# An antibody at the start of a FeoA-like helix

A small serine sits where a loop turns into a helix on our target, a FeoA-like domain-containing protein of the ferrous iron transporter family from unclassified Candidatus Omnitrophota. An antibody Fv meets it with both chains.

The target sequence: MKKISLVQMKANQRGKIFEIASGSALVARLMSMGIYKGREITKLSHFALRGPVTLKVGRTVMALGHGMASKIIVEIE

The starting Fv: VH: QVQLQESGPGLVKPSETLSLTCTVSGYSITGNAYWNWIRQPFGKGLEWMGYITSSGFVIFNPSLKNRVTISRDTSKNQFSLKLSSVTAADTAVYYCARFDLREVDGYWGQGTTVTVSS VL: DIQMTQSPSSLSASVGDRVTITCRASQDISDILNWYQQKPGKAPKLLIYYADKLQSGVPSRFSGSGSGTDYTFTISSLQPEDIATYFCQQGYSTPETFGGGTKLEIK

Backbone model:
């Protein structure tokens, strides 16, 4: 089991959110979007070097800014 | 109702370790929340010291990290702070606080005063 | 670290006045900003979260606005019970940081 940030994941790679290493209020916002510890996610794409990251969470596709995505630690195989 | 209560010695000698415990009732510390230590010197601003998550993941304020330990005891529903090598500059009111991620409500303990003095 | 520059540090106003307090973050915090009220001897009380959302049970005369790096807290009509120190806090990244506070007094 490897722990990497969401921005470091490869396209179409699956992982489970291990922790969100941000300020507490940003964690709360991410949780309201379905992004929380233990949630399974799939990275879909990453626009340019510091662009948004798109991911699938359950049935929802969403985009996160690079700053937010960099704070999400994911456990991969 | 969720309640947080700080406990520990109110007087600590210089160079010793300050040790505080926050007892949580009405909510499990393994729930979806982040558990914080925050301090406030008298008449001054608030300083975030660090947090521990429900899974035991810890982040410290870099200015304090070599002196700060945050831990938990899930069987007692408690989390704790140790601050080593204290000086008079560490005299403050110490708060524990929960920042709940689904019920946006800031639960703070009442605060406990710790004085560092000979 | 994200610095929070709060102004003014103290403020004196009359009952009924509109009061405005500002916080500037040293970098974009994406509206992840809280406002607290603290009365002497008491823990801080959350008034506003996510820059502009009013906490349950907080009177509607309190409001927040702003985005990016610049945030504003407003009391639309000052009441005697609003005498307190007010703090902003960014909760975007660690270390979480607070503004220096604004001590509000009645003239």
């Amino acid at each position: 089991m490897k722990k990497i940030s969401l921005v470091q994941m490869k396209a179409n790679q699956r992982g489970k959110i291990f922790e969100i290493a941000s300020g507490s209020a940003l964690v709360a916002r991410l949780m309201s979007m379905g992004i929380y510890k233990g949630r399974e996610i799939t990275k879909l794409s990453h626009f340019a070097l510091r662009g948004p990251v798109t991911l699938k969470v359950g049935r929802t596709v969403m985009a996160l800014g690079h700053g937010m995505a960099s704070k999400i630690i994911v456990e991969i195989e | 109702q969720v309640q947080l209560q700080e406990s520990g010695p109110g007087l600590v000698k210089p160079s010793e370790t300050l040790s505080l415990t926050c007892t949580v009732s009405g909510y499990s510390i393994t729930g979806n929340a982040y558990w914080n230590w925050i301090r406030q010197p008298f008449g001054k601003g608030l300083e975030w010291m660090g947090y521990i998550t429900s899974s035991g993941f810890v982040i410290f304020n870099p200015s304090l990290k070599n002196r700060v330990t945050i831990s938990r005891d899930t069987s007692k529903n408690q989390f704790s702070l140790k601050l080593s090598s204290v000086t008079a500059a560490d005299t403050a009111v110490y708060y524990c606080a929960r920042f709940d991620l689904r019920e946006v409500d800031g639960y703070w303990g009442q605060g406990t005063t710790v004085t560092v003095s000979s | 670290d994200i610095q929070m520059t709060q102004s003014p540090s103290s403020l004196s106003a009359s009952v009924g006045d509109r009061v405005t307090i500002t916080c500037r973050a040293s970098q974009d915090i994406s509206d992840i900003l809280n406002w607290y009220q603290q009365k002497p001897g008491k823990a801080p009380k959350l008034l506003i979260y996510y820059a502009d959302k009013l906490q349950s049970g907080v009177p509607s005369r309190f409001s927040g606005s702003g985005s990016g790096t610049d945030y504003t807290f407003t009391i639309s009509s000052l009441q005697p019970e609003d005498i307190a120190t007010y703090f902003c806090q960014q909760g975007y990244s660690t270390p979480e940081t607070f503004g220096g506070g604004t001590k509000l007094e009645i003239k």

Every structure here is modelled, and every effect on binding is a computed judgement rather than a measurement. Numbering runs sequentially along each chain, and residues given no antibody chain belong to the target. Each trial modifies the reference, the best design so far.

## Around the helix and strand

Does changing heavy-chain asparagine 32 to leucine and light-chain glycine 91 to histidine compromise binding?

Result: Yes, predicted binding weakens. Heavy-chain Leu32 gives up the asparagine's contact with target Met31. Light-chain His91 hydrogen-bonds to Ser24, the serine opening the helix, but keeps only the Leu26 half of glycine's backbone bonding to Ala25 and Leu26. Either loss could matter.

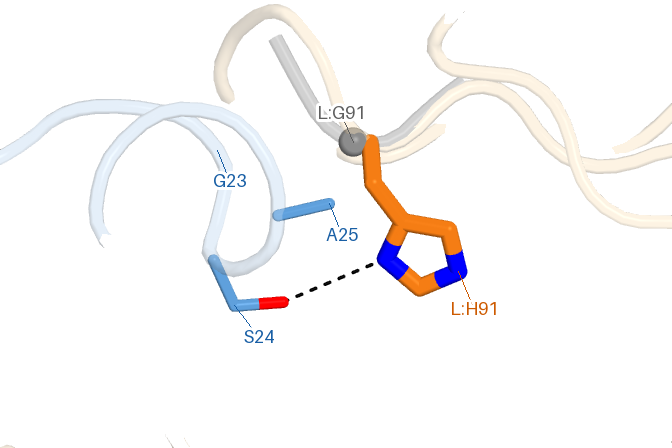
Light-chain glycine 91 to histidine near Gly23, Ser24 and Ala25, with the old side chain gray, the new one orange and target residues blue. Dashes in these pictures mark polar contacts in a single prediction; a bond that most other predictions lack is treated as absent in the text.

Would heavy-chain serine 55 to threonine and phenylalanine 57 to histidine make any difference?

Result: Essentially none is predicted. Heavy-chain His57 hydrogen-bonds to Glu19 on the target's strand, perhaps compensating as heavy-chain positions 53 and 55 let go of it. Position 57's contact with Ala21 and heavy-chain Tyr34's bond to Ile20 also disappear.

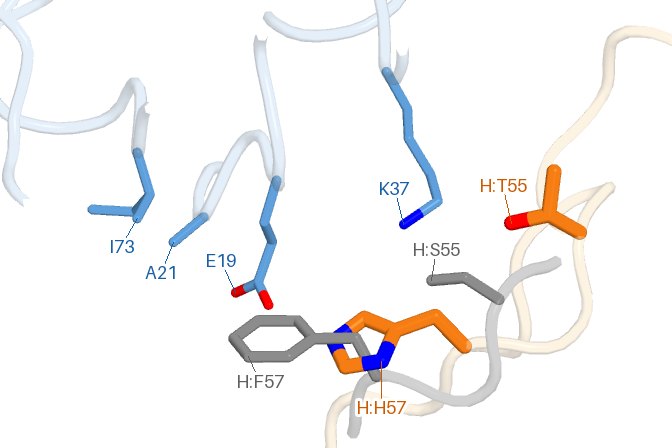
Heavy-chain serine 55 to threonine and phenylalanine 57 to histidine, with Glu19, Ala21 and Lys37.

## The light chain's third loop

Is a variant with light-chain tyrosine 92 to glutamine and serine 93 to glutamine worth ordering?

Result: Its predicted binding is far worse, and it cannot be placed confidently. In the reference, light-chain Tyr92 lies against Leu26, Met68 and Lys71, while its backbone bonds to Gly23. Glutamine probably covers that largely hydrophobic surface poorly.

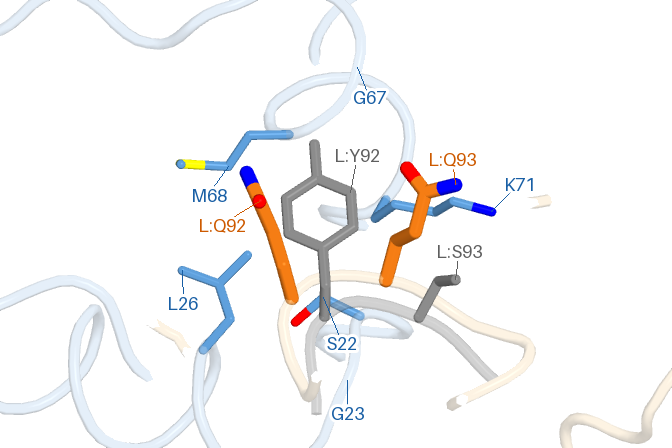
Light-chain tyrosine 92 and serine 93, each to glutamine, with Gly23, Leu26, Met68 and Lys71.

What should we expect from light-chain tyrosine 92 to asparagine and glutamate 96 to aspartate?

Result: Binding is likely much impaired, with no reliable pose. Besides losing the ring, the light chain shortens Glu96, which bonds to both the side chain and backbone of target Ser24. Aspartate may not reach.

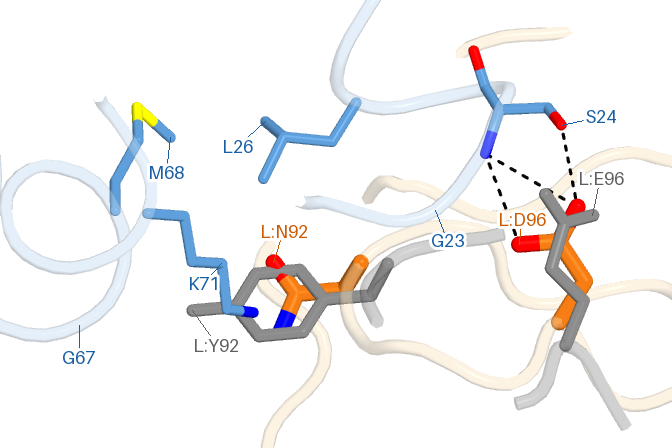
Light-chain tyrosine 92 to asparagine and glutamate 96 to aspartate, with Ser24, Leu26 and Met68.

Does light-chain tyrosine 92 to asparagine, paired with threonine 94 to tyrosine, harm binding?

Result: Yes, severely in the prediction, and placement is again uncertain. Light-chain Thr94 only grazes Ser22 and Gly23, and a ring there offers no rescue. Every variant lacking light-chain Tyr92 fares badly, which implicates its loss, although each carries a second replacement.

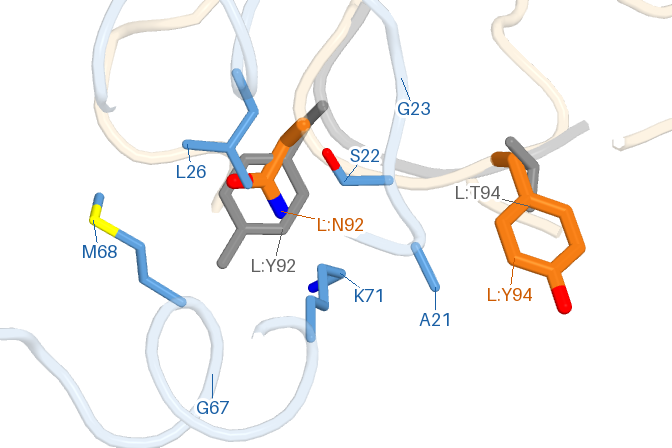
Light-chain tyrosine 92 to asparagine and threonine 94 to tyrosine, with Ser22, Gly23, Leu26 and Met68.

## Facing Glu19 and Ser24

Would heavy-chain tyrosine 34 to glycine and phenylalanine 57 to leucine alter binding?

Result: Yes, it is predicted to weaken. Heavy-chain Tyr34 covers Ser24 and Val27 and bonds to the Ile20 backbone, and glycine does none of this. Heavy-chain Leu57 touches Glu19 but misses Ala21, while its neighbours at 53 and 55 lose their Glu19 bonds.

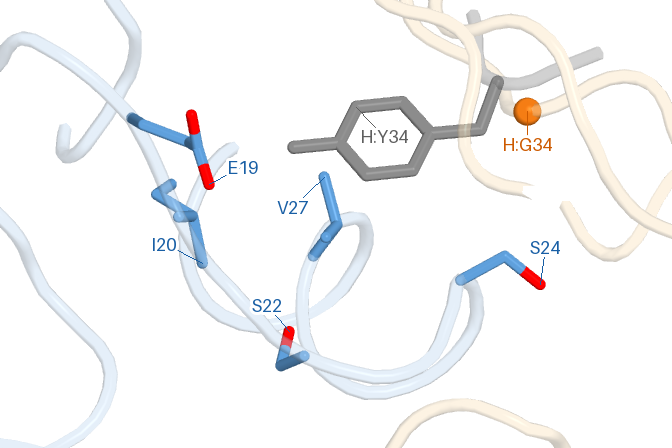
Heavy-chain tyrosine 34 to glycine, with Ile20, Ser24 and Val27.

Should we order heavy-chain tyrosine 34 to glutamine and phenylalanine 57 to arginine, combined with light-chain tyrosine 50 to phenylalanine and threonine 94 to isoleucine?

Result: Predicted binding improves, and this becomes the reference. Heavy-chain Arg57 forms a salt bridge with Glu19 as heavy-chain Thr53 and Ser55 release it, and heavy-chain Gln34 trades the Ile20 bond for one to Ser24. Light-chain Ile94 settles against Ala21 and Ser22, while light-chain Phe50 keeps its packing but loses its hydrogen bonding. No single replacement can take the credit.

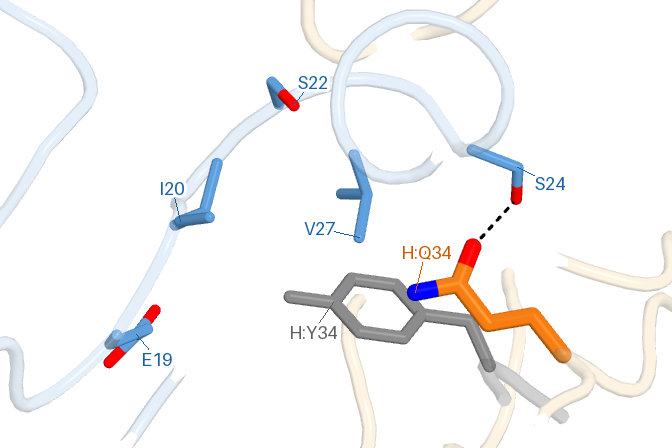
Heavy-chain tyrosine 34 to glutamine, with Ile20, Ser24 and Val27.

## Along the helix face

How are light-chain aspartate 31 to valine and isoleucine 32 to glutamate likely to affect binding?

Result: They likely impair it greatly, leaving no trustworthy pose. Light-chain Asp31 merely brushes Arg29, but light-chain Ile32 rests on Ala25, Leu26 and Arg29. Burying a carboxylate there is probably costly, even beside an arginine.

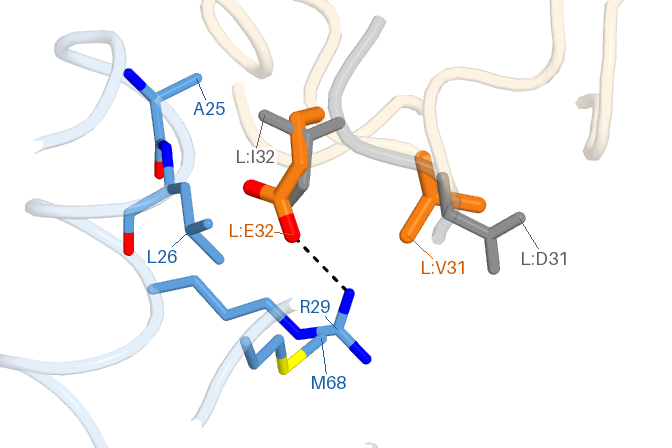
Light-chain aspartate 31 to valine and isoleucine 32 to glutamate, with Ala25, Leu26 and Arg29.

Is binding compromised by heavy-chain arginine 57 to asparagine with light-chain isoleucine 32 to glutamate?

Result: Yes, the prediction is far worse and the pose uncertain. Asparagine cannot form the salt bridge to Glu19. The light-chain glutamate, shared with the previous trial, remains a suspect too.

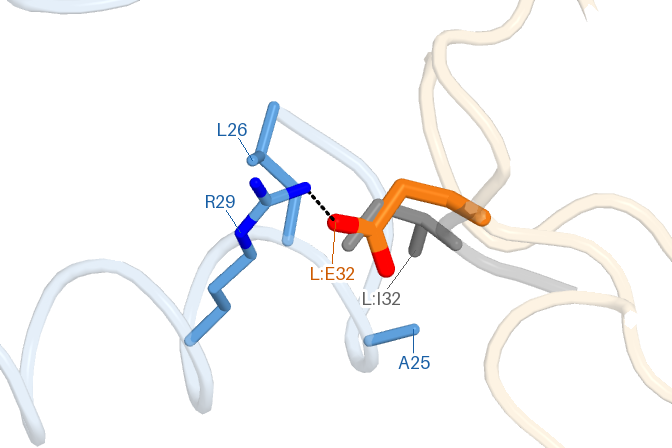
Light-chain isoleucine 32 to glutamate, with Ala25, Leu26 and Arg29.

Would heavy-chain glutamine 34 to phenylalanine and glycine 106 to tyrosine change the grip?

Result: Yes, it is predicted to strengthen, and both enter the reference. Heavy-chain Phe34 gives up the Ser24 hydrogen bond but covers Ser24 and Val27, suggesting that packing matters more here. Heavy-chain Tyr106 only skims Ser24, though it could shape its loop, where Val104 now meets target Ala25. Light-chain Ser30 also regains a bond to Arg29.

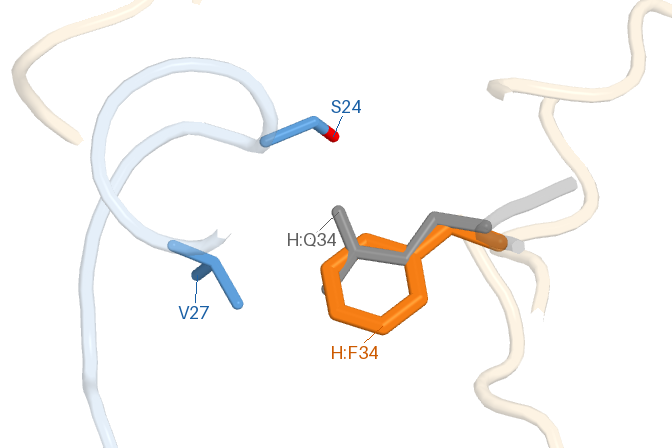
Heavy-chain glutamine 34 to phenylalanine, with Ser24 and Val27.

Is it worth ordering heavy-chain tyrosine 51 to aspartate, isoleucine 59 to methionine and phenylalanine 99 to tyrosine, plus light-chain glycine 91 to arginine?

Result: Predicted binding drops sharply, with no dependable placement. Arginine may crowd the spot where light-chain Gly91 bonds backbone to backbone with the helix. Heavy-chain Tyr51's bond to Ser22 is also at stake, so the cause stays open.

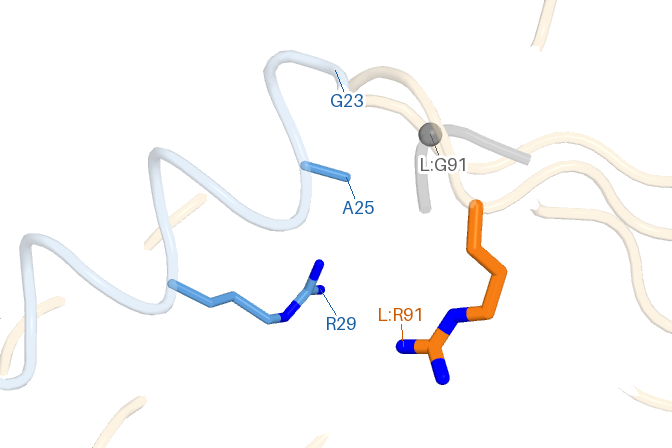
Light-chain glycine 91 to arginine, with Gly23, Ala25 and Arg29.

What is the outlook for heavy-chain asparagine 36 to leucine and leucine 101 to glycine, with light-chain phenylalanine 50 to aspartate and glutamate 96 to lysine?

Result: Binding is likely far weaker, and the pose is unresolved. The variant removes heavy-chain Leu101 from Val27, Ala28 and Met31, takes the light-chain ring off Ala25 and Arg29, and reverses the charge facing Ser24. Any of these might suffice.

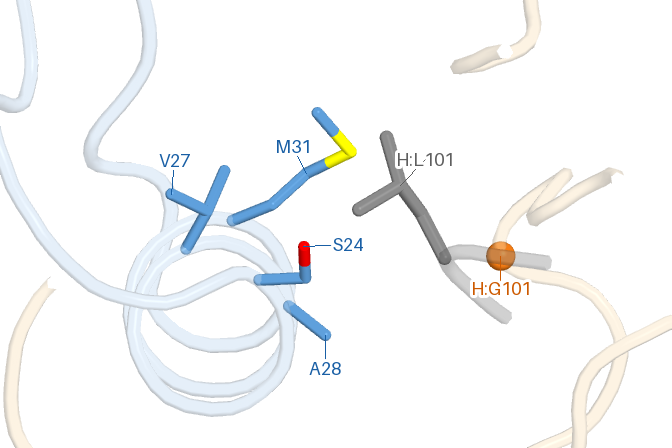
Heavy-chain leucine 101 to glycine, laid onto the earlier design's pose, with Val27, Ala28 and Met31.

Do heavy-chain arginine 57 to lysine and leucine 101 to tyrosine hurt binding?

Result: Yes, according to the prediction. Heavy-chain Lys57 preserves the salt bridge, but heavy-chain Tyr101 loses Val27 and heavy-chain Val104 leaves Ala25. A flat ring may fit this patch less well than branched leucine.

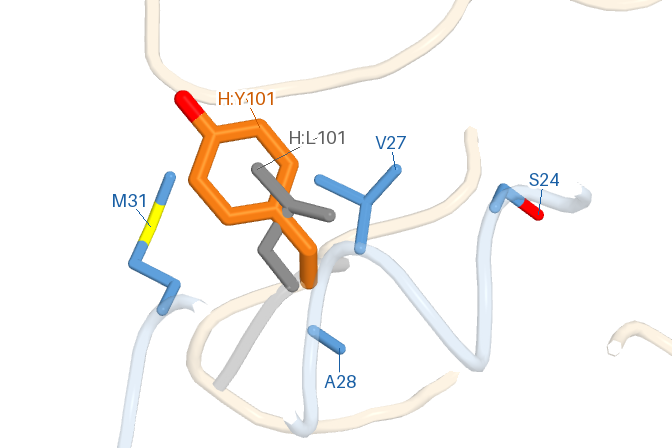
Heavy-chain leucine 101 to tyrosine, with Val27, Ala28 and Met31.

## The rim and the centre

Would heavy-chain isoleucine 59 to leucine and light-chain isoleucine 94 to leucine shift binding?

Result: Hardly, in the model, so the reference stays. Heavy-chain position 59 loses a faint contact with Glu19, while light-chain Leu94 adds Gly23 to its Ser22 contact. Both replacements preserve size and hydrophobicity.

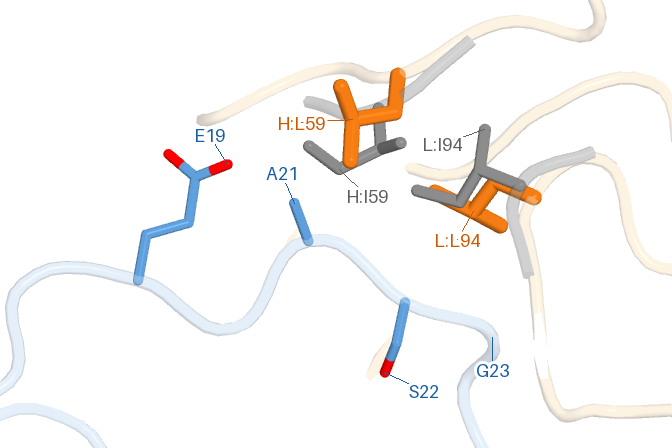
Heavy-chain isoleucine 59 and light-chain isoleucine 94, each to leucine, with Glu19, Ser22 and Gly23.

Does heavy-chain isoleucine 59 to phenylalanine with light-chain phenylalanine 50 to tyrosine merit an order?

Result: Predicted binding is better, making this the new reference. Heavy-chain Phe59 lies across Glu19 and Ala21, where isoleucine scarcely reached. Light-chain Tyr50 restores the starting design's hydrogen bonding to the helix backbone while still packing against Ala25 and Arg29. Both plausibly help.

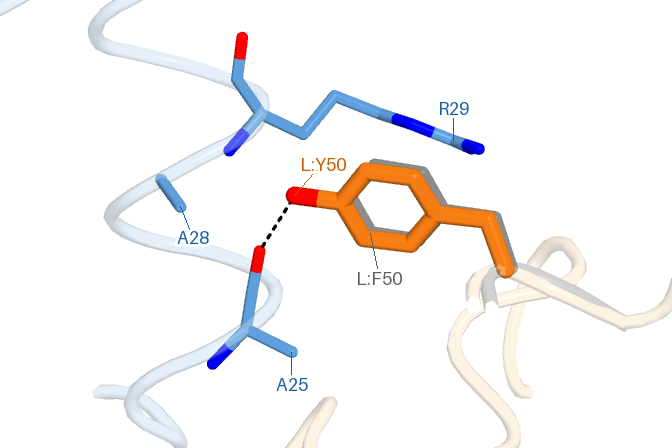
Light-chain phenylalanine 50 to tyrosine, with Ala25, Ala28 and Arg29.

What do we expect of heavy-chain phenylalanine 34 to serine and phenylalanine 59 to isoleucine?

Result: They likely impair binding. Heavy-chain Ser34 bonds to Ser24 but abandons Val27, and heavy-chain Ile59 makes no lasting contact. The new bond apparently cannot make up for the lost rings.

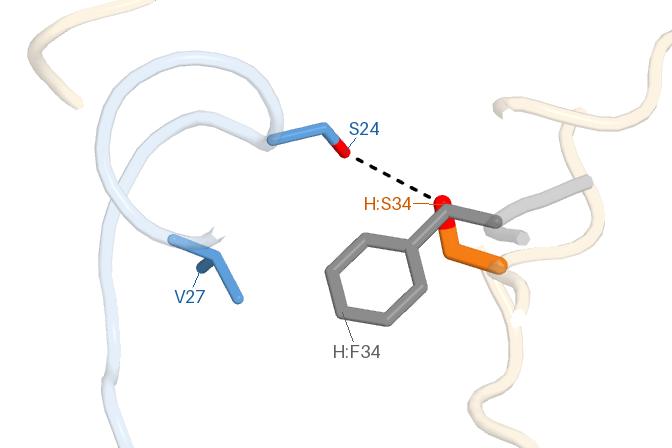
Heavy-chain phenylalanine 34 to serine, with Ser24 and Val27.

Do heavy-chain phenylalanine 99 to threonine and light-chain serine 93 to glutamine compromise binding?

Result: No, predicted binding is about level, and the reference stands. Heavy-chain Thr99 loses Ala25 but gains a hydrogen bond to Ser24. Light-chain Gln93 keeps serine's bond to Lys71 and also leans against it.

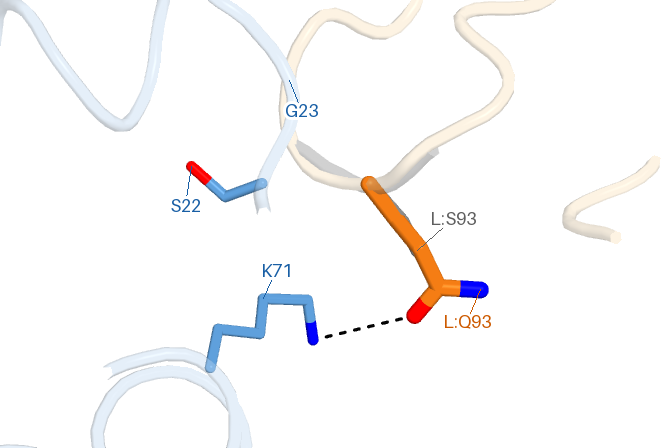
Light-chain serine 93 to glutamine, with Ser22, Gly23 and Lys71.

## What this target wants

The best design overall: VH: QVQLQESGPGLVKPSETLSLTCTVSGYSITGNAFWNWIRQPFGKGLEWMGYITSSGRVFFNPSLKNRVTISRDTSKNQFSLKLSSVTAADTAVYYCARFDLREVDYYWGQGTTVTVSS VL: DIQMTQSPSSLSASVGDRVTITCRASQDISDILNWYQQKPGKAPKLLIYYADKLQSGVPSRFSGSGSGTDYTFTISSLQPEDIATYFCQQGYSIPETFGGGTKLEIK

It differs from the start by heavy-chain Phe34, Arg57, Phe59 and Tyr106 and light-chain Ile94. It is predicted to bind far better, with a confidently modelled interface.

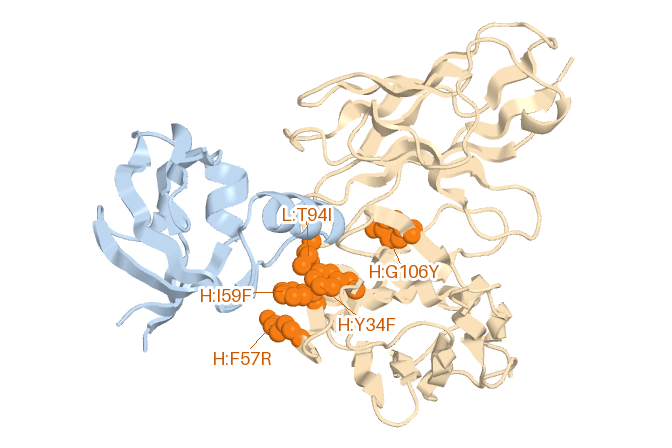
The final complex, target pale blue and binder pale orange, with side chains that differ from the start as orange spheres.

Replacements always come in groups here, so individual preferences are inferences. On the heavy chain, the predictions favor phenylalanine at 34 over Ser24 and Val27, leucine at 101 along the helix, arginine at 57 opposite Glu19, and a ring at 59 across Glu19 and Ala21. Position 99 appears more forgiving.

On the light chain, they favor tyrosine at 92 against Leu26, Met68 and Lys71, hydrophobic isoleucine at 32, tyrosine at 50 beside Arg29, glycine at 91 for close backbone pairing, and glutamate at 96 to reach Ser24. Either isoleucine or leucine suits 94.

They argue against small residues at heavy-chain 34, a negative charge at light-chain 32, bulk at light-chain 91, and trading the ring of light-chain Tyr92 for a polar amide.